Antibody Fv variants against the bacterial co-chaperonin GroES

GroES target sequence: MTIRPLDNMVLVRVMSPSDRTSSGILIPETVKESPKEGLVIAIGDSTEIKVKVGDQVIFAKDMGFEINYEGNSYLILPNKAILAVIE

Starting Fv sequence: VH: QVQLVQSGSELKKPGASVKVSCKASGYTFTSYAMNWVRQAPGQGLEWMGWIVARSGYPTYAQGFTGRFVFSLDTSVSTAYLQISSLKAEDTAVYYCARDLAAFSRYGITFTGLAVWGQGTTVTVSS VL: DIQMTQSPSTLSASVGDRVTITCRASQSISDKLAWYQQKPGKAPKLLIYKASSLQSGVPSRFSGSGSGTEFTLTISSLQPDDFATYYCQQSQFDTFTFGQGTKLEIK

In silico complex, binder last:
């Protein structure tokens, strides 16, 4: 079964400690929410979405809805909650 | 033609490290994930995890979250498996494999491992 | 975590026989099941994906069926080239699991 985000929504798999590769990118704590890293699993149809499937991103956790799906933790976010792409 | 070519066999002592390469050709490397599969002598296939070629984001199967590191170099379309602190039980053939289908614009999908490297035998003995 | 169990572990058969290999998932995987053939010293070869879709270049004597938790691979008329080990694999969850394998031997 596949989750397809609508409009400007983005589906992100939240990075677990076991998946971390020591990227070393630090997010300033001045961001109100504790930003997280994750993998873009799927994106909606909106042309304002600039991230692509397969991007690793930094996002504002509190702007999304948590989804537990088939044993995995995901977050569905509006595009504006995506703060950066890790390159 | 779509092809995955792996580095040659390795003979190692316990405690050493090994880095297996998997060079891809004939397709857009960054449109897929690269999977790693282990097969110990006389045993079945064991999925080790995958790495998204676009971002280098790895996912490790349970049991492979310690001494095993996936990496890649997109400039040469090559994925790597590094195993540190080698143990005798790491003796196996290691395969890289790519899914049948590329990621779509809308999502990551998995269909089946259609393209395989020839395998790299890592032997760990005293 | 999801477990994939194949039966039988070893199967002896003759050329021309119809053979069936079963793969059972510990929980529903919908149709997200692939079948592979492997000969000694060779990489696995994809035969079937999405439970029943035949991969390009695979002979039509191979077929797959099932959904949910029970799946079968059928070879309608066994050929000499078909003696190999067969694996199922689930891909429903972000973790992939192979069955333990079924060795198909000449009788």

The site centered on the GroES strand carrying Leu39, Ile41 and Ile43, with Val53 to Gln56, Arg13, Tyr74 and several loops around it. CDR-H2, CDR-H3 and CDR-L3 made most of the contacts. All structures and outcomes here came from computation, and none was measured.

Binder residues are marked VH or VL and numbered sequentially along each chain; unmarked residues belong to GroES. Each variant was compared with the baseline, the best design up to that point.

1. VH p.Pro58Thr + VL p.Asp94Phe. In CDR-H2, VH Pro58 lay against Thr21; in CDR-L3, VL Asp94 formed a salt bridge with Arg13 and a hydrogen bond to Tyr74. Predicted affinity increased, and the pair became the baseline. The pose shifted, with VH Thr58 bonding backbone to backbone with Arg20 and VL Phe94 meeting Ile41, Asn72 and Tyr74. A backbone NH, which proline lacks, and added nonpolar contact may both have helped.

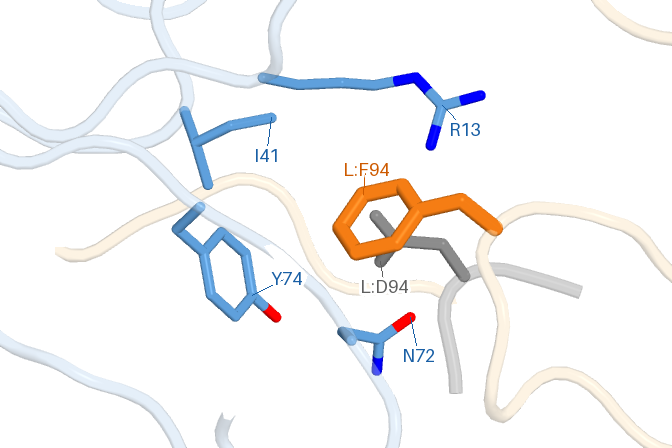
VL p.Asp94Phe near Arg13, Ile41, Asn72 and Tyr74, with the old side chain gray, the new one orange and target residues blue. The close-ups each come from a single predicted structure, whose polar contacts are dashed; the text counts only contacts that most of the models share.

2. VH p.Thr59Arg + VH p.Phe103Leu. VH Thr59 (CDR-H2) hydrogen-bonded to Asp19, and VH Phe103 (CDR-H3) rested on Val53. The variant came out far behind in the prediction. It could not be placed reliably, so contacts offered no explanation, though an arginine near Arg13 risked charge repulsion.

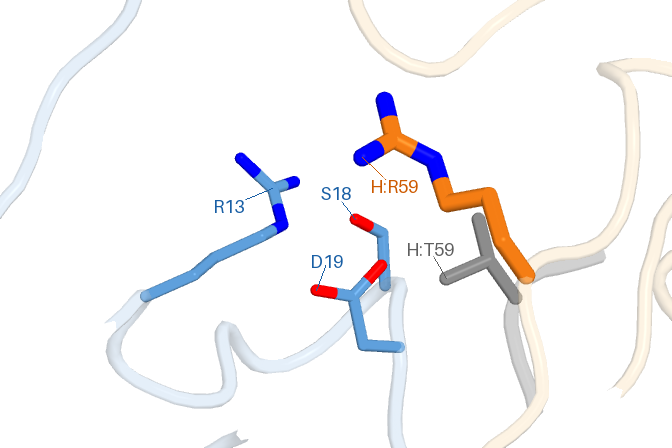
VH p.Thr59Arg with Arg13, Ser18 and Asp19.

3. VH p.Tyr57Phe. This CDR-H2 tyrosine hydrogen-bonded to Asp19 and also touched Gly38, Leu39 and Gln56. Predicted affinity was about unchanged, and the baseline stood. Phenylalanine lost the bond but kept those neighbors and added Met15, suggesting that the ring mattered more than its hydroxyl.

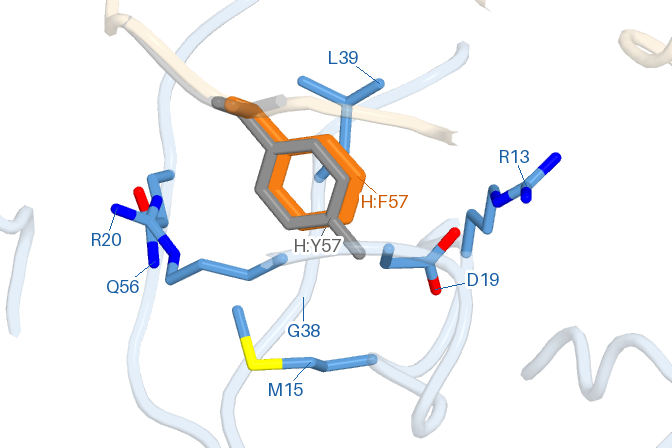
VH p.Tyr57Phe with Met15, Asp19, Gly38, Leu39 and Gln56.

4. VH p.Ile108Met. In CDR-H3, the isoleucine covered Leu39, Ile41 and Val53 and bonded backbone to backbone with Ile41. The edit was predicted to improve binding and was carried forward. Methionine kept the same partners, while VH Tyr106 regained a backbone bond to Ile43 and reached Gly44, and VH Arg105 lost a salt bridge to Asp45. A flexible, unbranched side chain may have let the loop settle better on this hydrophobic patch.

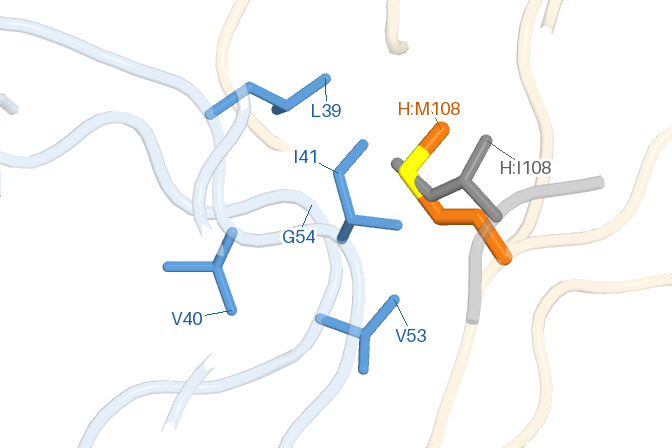
VH p.Ile108Met with Leu39, Ile41 and Val53.

5. VH p.Met108Ile + VL p.Phe93Gly. VH Met108 sat on Leu39, Ile41 and Val53, and VL Phe93 (CDR-L3) on Tyr69 and Glu70. Predicted affinity was lower. Isoleucine retained the patch contacts, but VL Gly93 only grazed Asn72, and VH Tyr106 left Gly44. Undoing the previous gain probably contributed, and glycine may also have loosened CDR-L3.

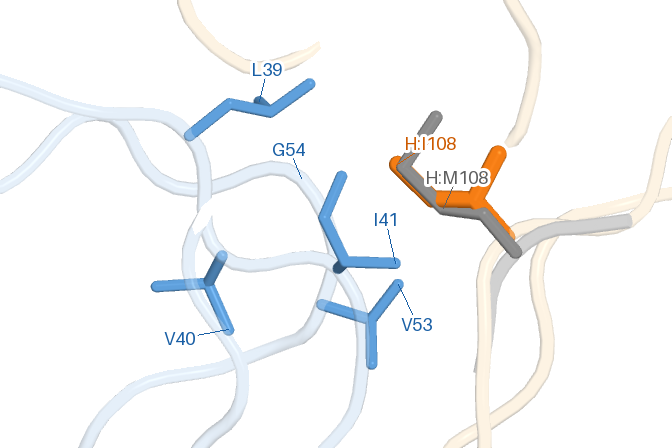
VH p.Met108Ile with Leu39, Ile41 and Val53.

6. VH p.Arg54Tyr + VH p.Ser104Val. VH Arg54 (CDR-H2) formed a salt bridge with Asp55 and touched Gly54 and the like-charged Lys52; VH Ser104 (CDR-H3) just brushed Val53. Predicted affinity decreased sharply. Both new residues made only faint contact, and VH Tyr106 lost Ile43 and Gly44. The missing salt bridge was a plausible cause, although neither edit was tried alone.

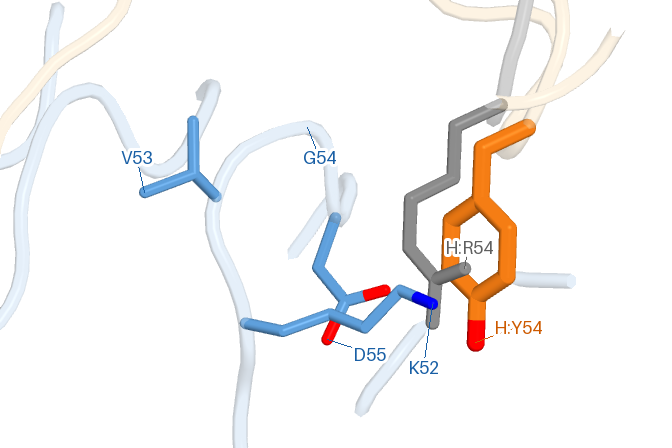
VH p.Arg54Tyr with Lys52, Gly54 and Asp55.

7. VH p.Tyr57His + VH p.Thr59Tyr. In this baseline, VH Tyr57 lay against Met15, Gly38, Leu39 and Gln56, and VH Thr59 hydrogen-bonded to Arg13. The pair came out behind in the prediction. VH His57 bonded to Arg13 and Gln56 but lost Gly38, while VH Tyr59 leaned on Arg13 and bonded to Asn72. The new polar bonds apparently did not make up for a smaller ring or a bulkier neighbor.

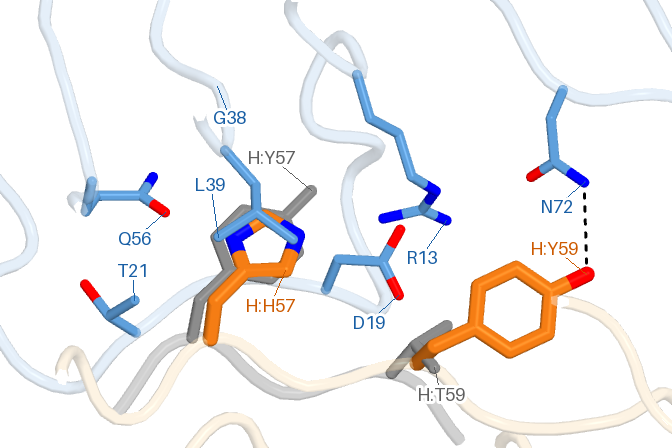
VH p.Tyr57His + VH p.Thr59Tyr with Arg13, Gly38, Leu39, Gln56 and Asn72.

8. VL p.Phe93Thr. The phenylalanine contacted Tyr69 and Glu70. The variant came out level in the prediction and was not adopted. Threonine touched Gly71 instead, and VL Gln92 gained contacts with Glu70 and Asn72, so this position seemed not to need an aromatic ring.

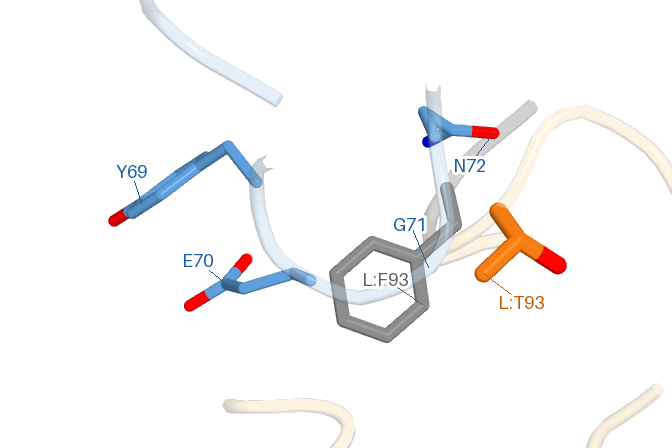
VL p.Phe93Thr with Tyr69, Glu70, Gly71 and Asn72.

9. VH p.Tyr57Ser + VH p.Thr59Arg. VH Tyr57 spanned Met15, Gly38, Leu39 and Gln56, with VH Thr59 bonded to Arg13. These edits were predicted to impair binding severely. Serine touched Leu39 and bonded to Gln56 but lost Met15 and Gly38, and VH Arg59 sat close to Arg13. Reduced packing and charge repulsion could each have contributed.

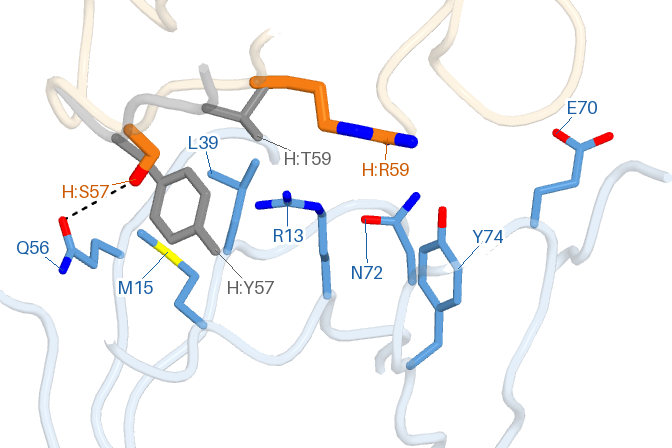
VH p.Tyr57Ser + VH p.Thr59Arg with Arg13, Met15, Leu39 and Gln56.

10. VH p.Phe103Leu + VH p.Ser104Thr. VH Phe103 rested on Val53, which VH Ser104 scarcely reached. Predicted affinity decreased. The replacements met Val53 much as before, but VH Met108 lost it, and VH Tyr106 lost Ile43 and Gly44. The cost may have come indirectly, through the seating of CDR-H3.

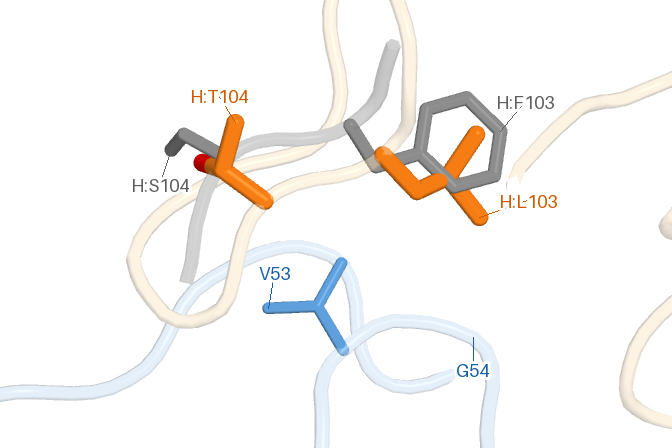
VH p.Phe103Leu + VH p.Ser104Thr with Val53 and Gly54.

11. VH p.Arg105Trp + VH p.Met108Tyr. VH Arg105 (CDR-H3) skimmed Ile43 and Val53, while VH Met108 covered Leu39, Ile41 and Val53. Predicted affinity was much lower, and no dependable pose emerged. Two large, rigid rings may have crowded the loop, but there were no contacts to confirm this.

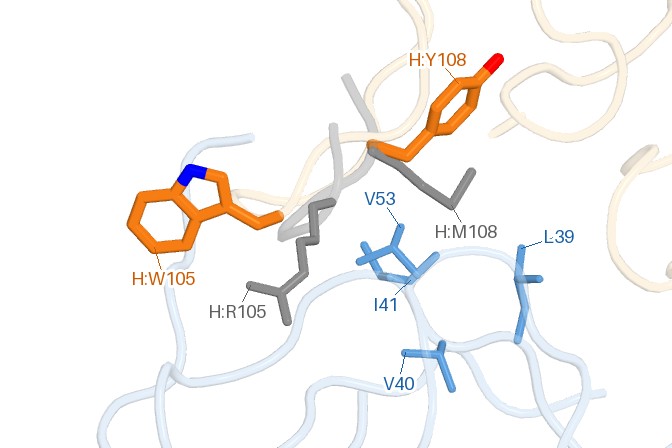
VH p.Arg105Trp + VH p.Met108Tyr with Leu39, Ile41 and Val53.

12. VH p.Val52Tyr + VH p.Arg105Gln. VH Val52 (CDR-H2) nestled against Leu39 and Gly54, and VH Arg105 had only marginal contact with Ile43 and Val53. This pair fell far behind in the prediction. Its placement was too uncertain to interpret, though tyrosine may have been too big for valine's space.

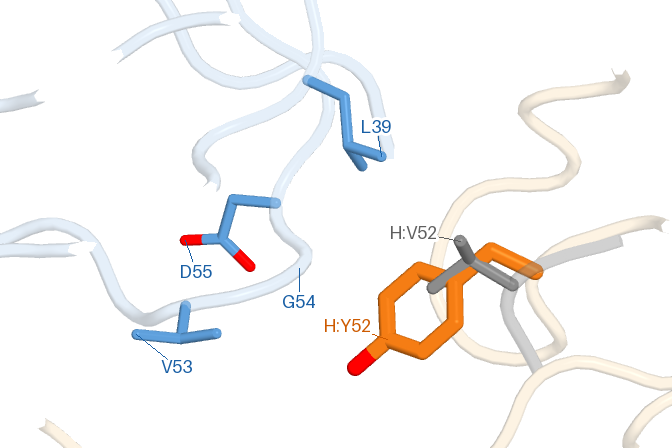
VH p.Val52Tyr with Leu39, Val53, Gly54 and Asp55.

13. VH p.Tyr57Asn. The tyrosine lay across Met15, Gly38, Leu39 and Gln56. Predicted affinity dropped steeply. Like serine, asparagine kept Leu39 and bonded to Gln56 while losing Met15 and Gly38. As a lone edit, it suggested that a small polar group could not replace the ring's broad surface.

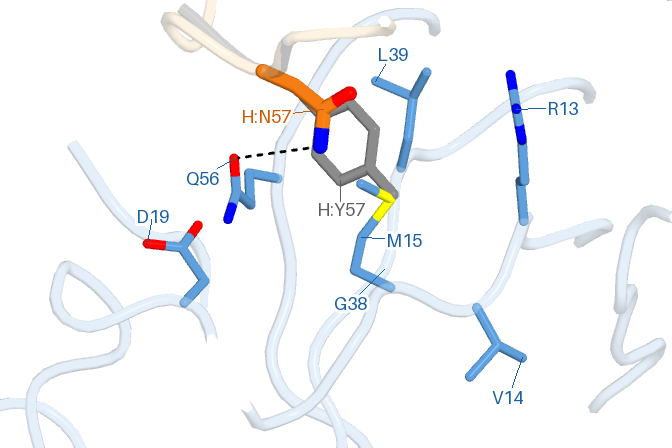
VH p.Tyr57Asn with Met15, Gly38, Leu39 and Gln56.

14. VH p.Tyr57Pro. The starting point was again the ring on Met15, Gly38, Leu39 and Gln56. The edit was predicted to impair binding, though less than asparagine. Proline kept those contacts except Gly38, so its small nonpolar ring probably supplied part of the aromatic packing.

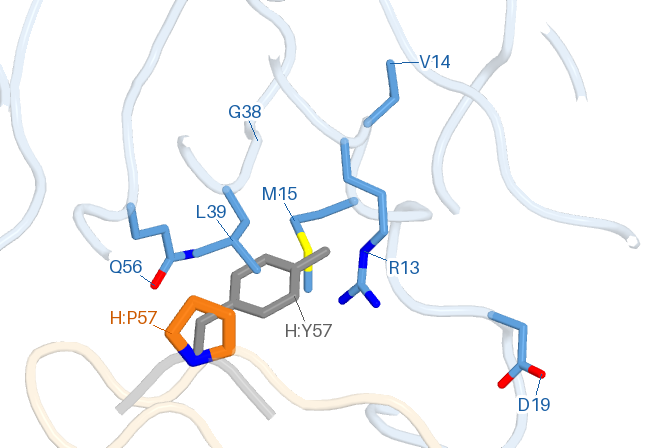
VH p.Tyr57Pro with Met15, Gly38, Leu39 and Gln56.

15. VH p.Gly107Arg + VL p.Phe93Thr. VH Gly107 (CDR-H3) made only glancing contact with Ile41, Ala42 and Val53, and VL Phe93 touched Tyr69 and Glu70. Predicted affinity was higher, and both edits joined the baseline. VH Arg107 lay along Thr2 and Ala42 and bonded to the Ile3 backbone; VL Thr93 met Gly71, and VL Gln92 bonded to Glu70. Since the VL edit alone had been neutral, the gain likely came from arginine reaching the target's N-terminus.

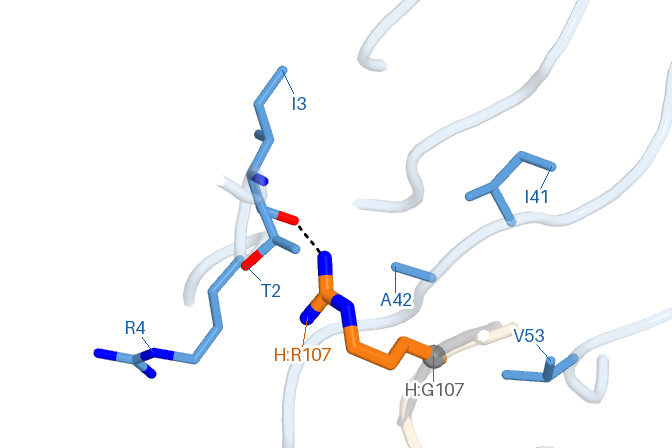
VH p.Gly107Arg with Thr2, Ile3, Ile41 and Ala42.

16. VH p.Arg105Lys + VL p.Phe94His. VH Arg105 brushed Ile43 and Val53; VL Phe94 touched Arg13, Ile41, Asn72 and Tyr74. Predicted affinity held about steady, and the baseline was kept. Lysine stayed peripheral, while histidine lost Arg13 but added a hydrogen bond to Tyr74. Preserving a charge and a flat ring probably made these mild changes.

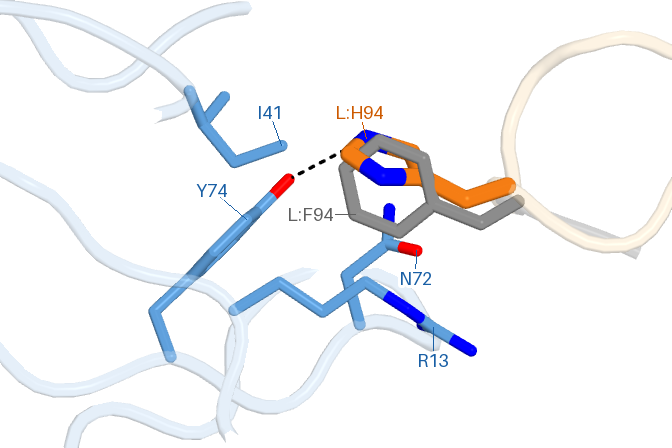
VL p.Phe94His with Arg13, Ile41, Asn72 and Tyr74.

17. VH p.Ser55Asp + VL p.Gln92His. VH Ser55 (CDR-H2) bonded to Ser22 and the Gly54 backbone and touched Asp55 and Gln56; VL Gln92 (CDR-L3) bonded to Glu70 and Asn72. Predicted affinity was far lower, with no trustworthy pose. An aspartate beside the target's Asp55 may have been repelled, and either edit could have broken hydrogen bonds.

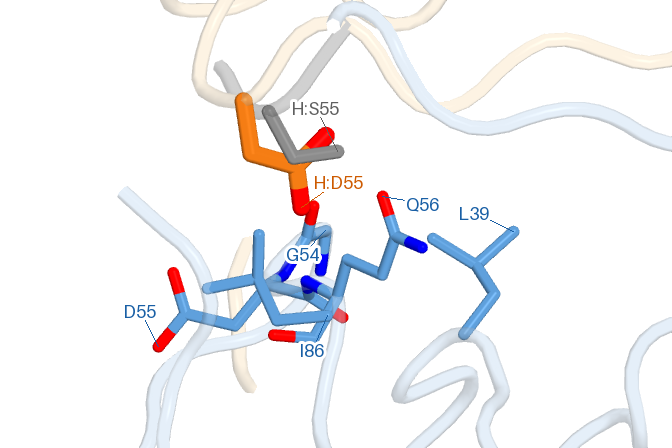
VH p.Ser55Asp, with the variant laid onto the earlier design's pose, near Gly54, Asp55 and Gln56.

18. VH p.Arg105Lys + VH p.Tyr106Pro. In CDR-H3, VH Arg105 grazed Ile43 and Val53, while VH Tyr106 bonded backbone to backbone with Ile43 and covered Gly44 and Asp45. The variant came out far behind in the prediction. Lysine rested on Ile43, and proline kept the backbone bond but lost Gly44 and Asp45; VH Tyr57 also left Met15. Lysine had been tolerated in variant 16, making proline the likelier cause.

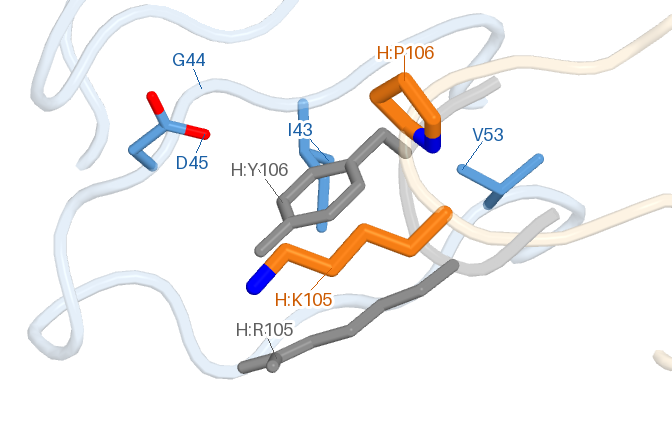
VH p.Arg105Lys + VH p.Tyr106Pro with Ile43, Gly44, Asp45 and Val53.

The best design overall was variant 15, carrying VH p.Pro58Thr + VH p.Gly107Arg + VH p.Ile108Met + VL p.Phe93Thr + VL p.Asp94Phe. Its predicted affinity was much higher than that of the starting Fv, and its interface was modelled with moderate confidence.

Final Fv sequence: VH: QVQLVQSGSELKKPGASVKVSCKASGYTFTSYAMNWVRQAPGQGLEWMGWIVARSGYTTYAQGFTGRFVFSLDTSVSTAYLQISSLKAEDTAVYYCARDLAAFSRYRMTFTGLAVWGQGTTVTVSS VL: DIQMTQSPSTLSASVGDRVTITCRASQSISDKLAWYQQKPGKAPKLLIYKASSLQSGVPSRFSGSGSGTEFTLTISSLQPDDFATYYCQQSQTFTFTFGQGTKLEIK

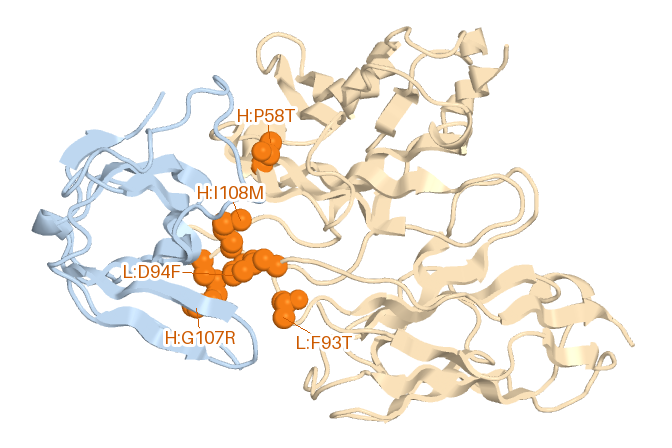
The whole final complex, with GroES pale blue, the Fv pale orange and side chains that differ from the start as orange spheres.

Against GroES, the predictions favored nonpolar cover for Leu39, Ile41 and Val53, with flexible methionine at VH 108 and an aromatic ring, tyrosine or phenylalanine, at VH 57. They also favored a long arginine at VH 107 reaching Thr2 and Ile3, and backbone bonds to Ile41 and Ile43. On evidence from paired edits only, they supported threonine at VH 58, a flat ring at VL 94, and keeping VH Arg54 opposite Asp55, VH Phe103 on Val53 and VH Tyr106 over Gly44. VL 93 accepted threonine, and VH 105 appeared to accept lysine.

The clearest thing to avoid was a small polar residue or proline at VH 57. Less certainly, the predictions disfavored arginine at VH 59 near Arg13, aspartate at VH 55 near Asp55, bulky rings at VH 52 or VH 108, and proline at VH 106.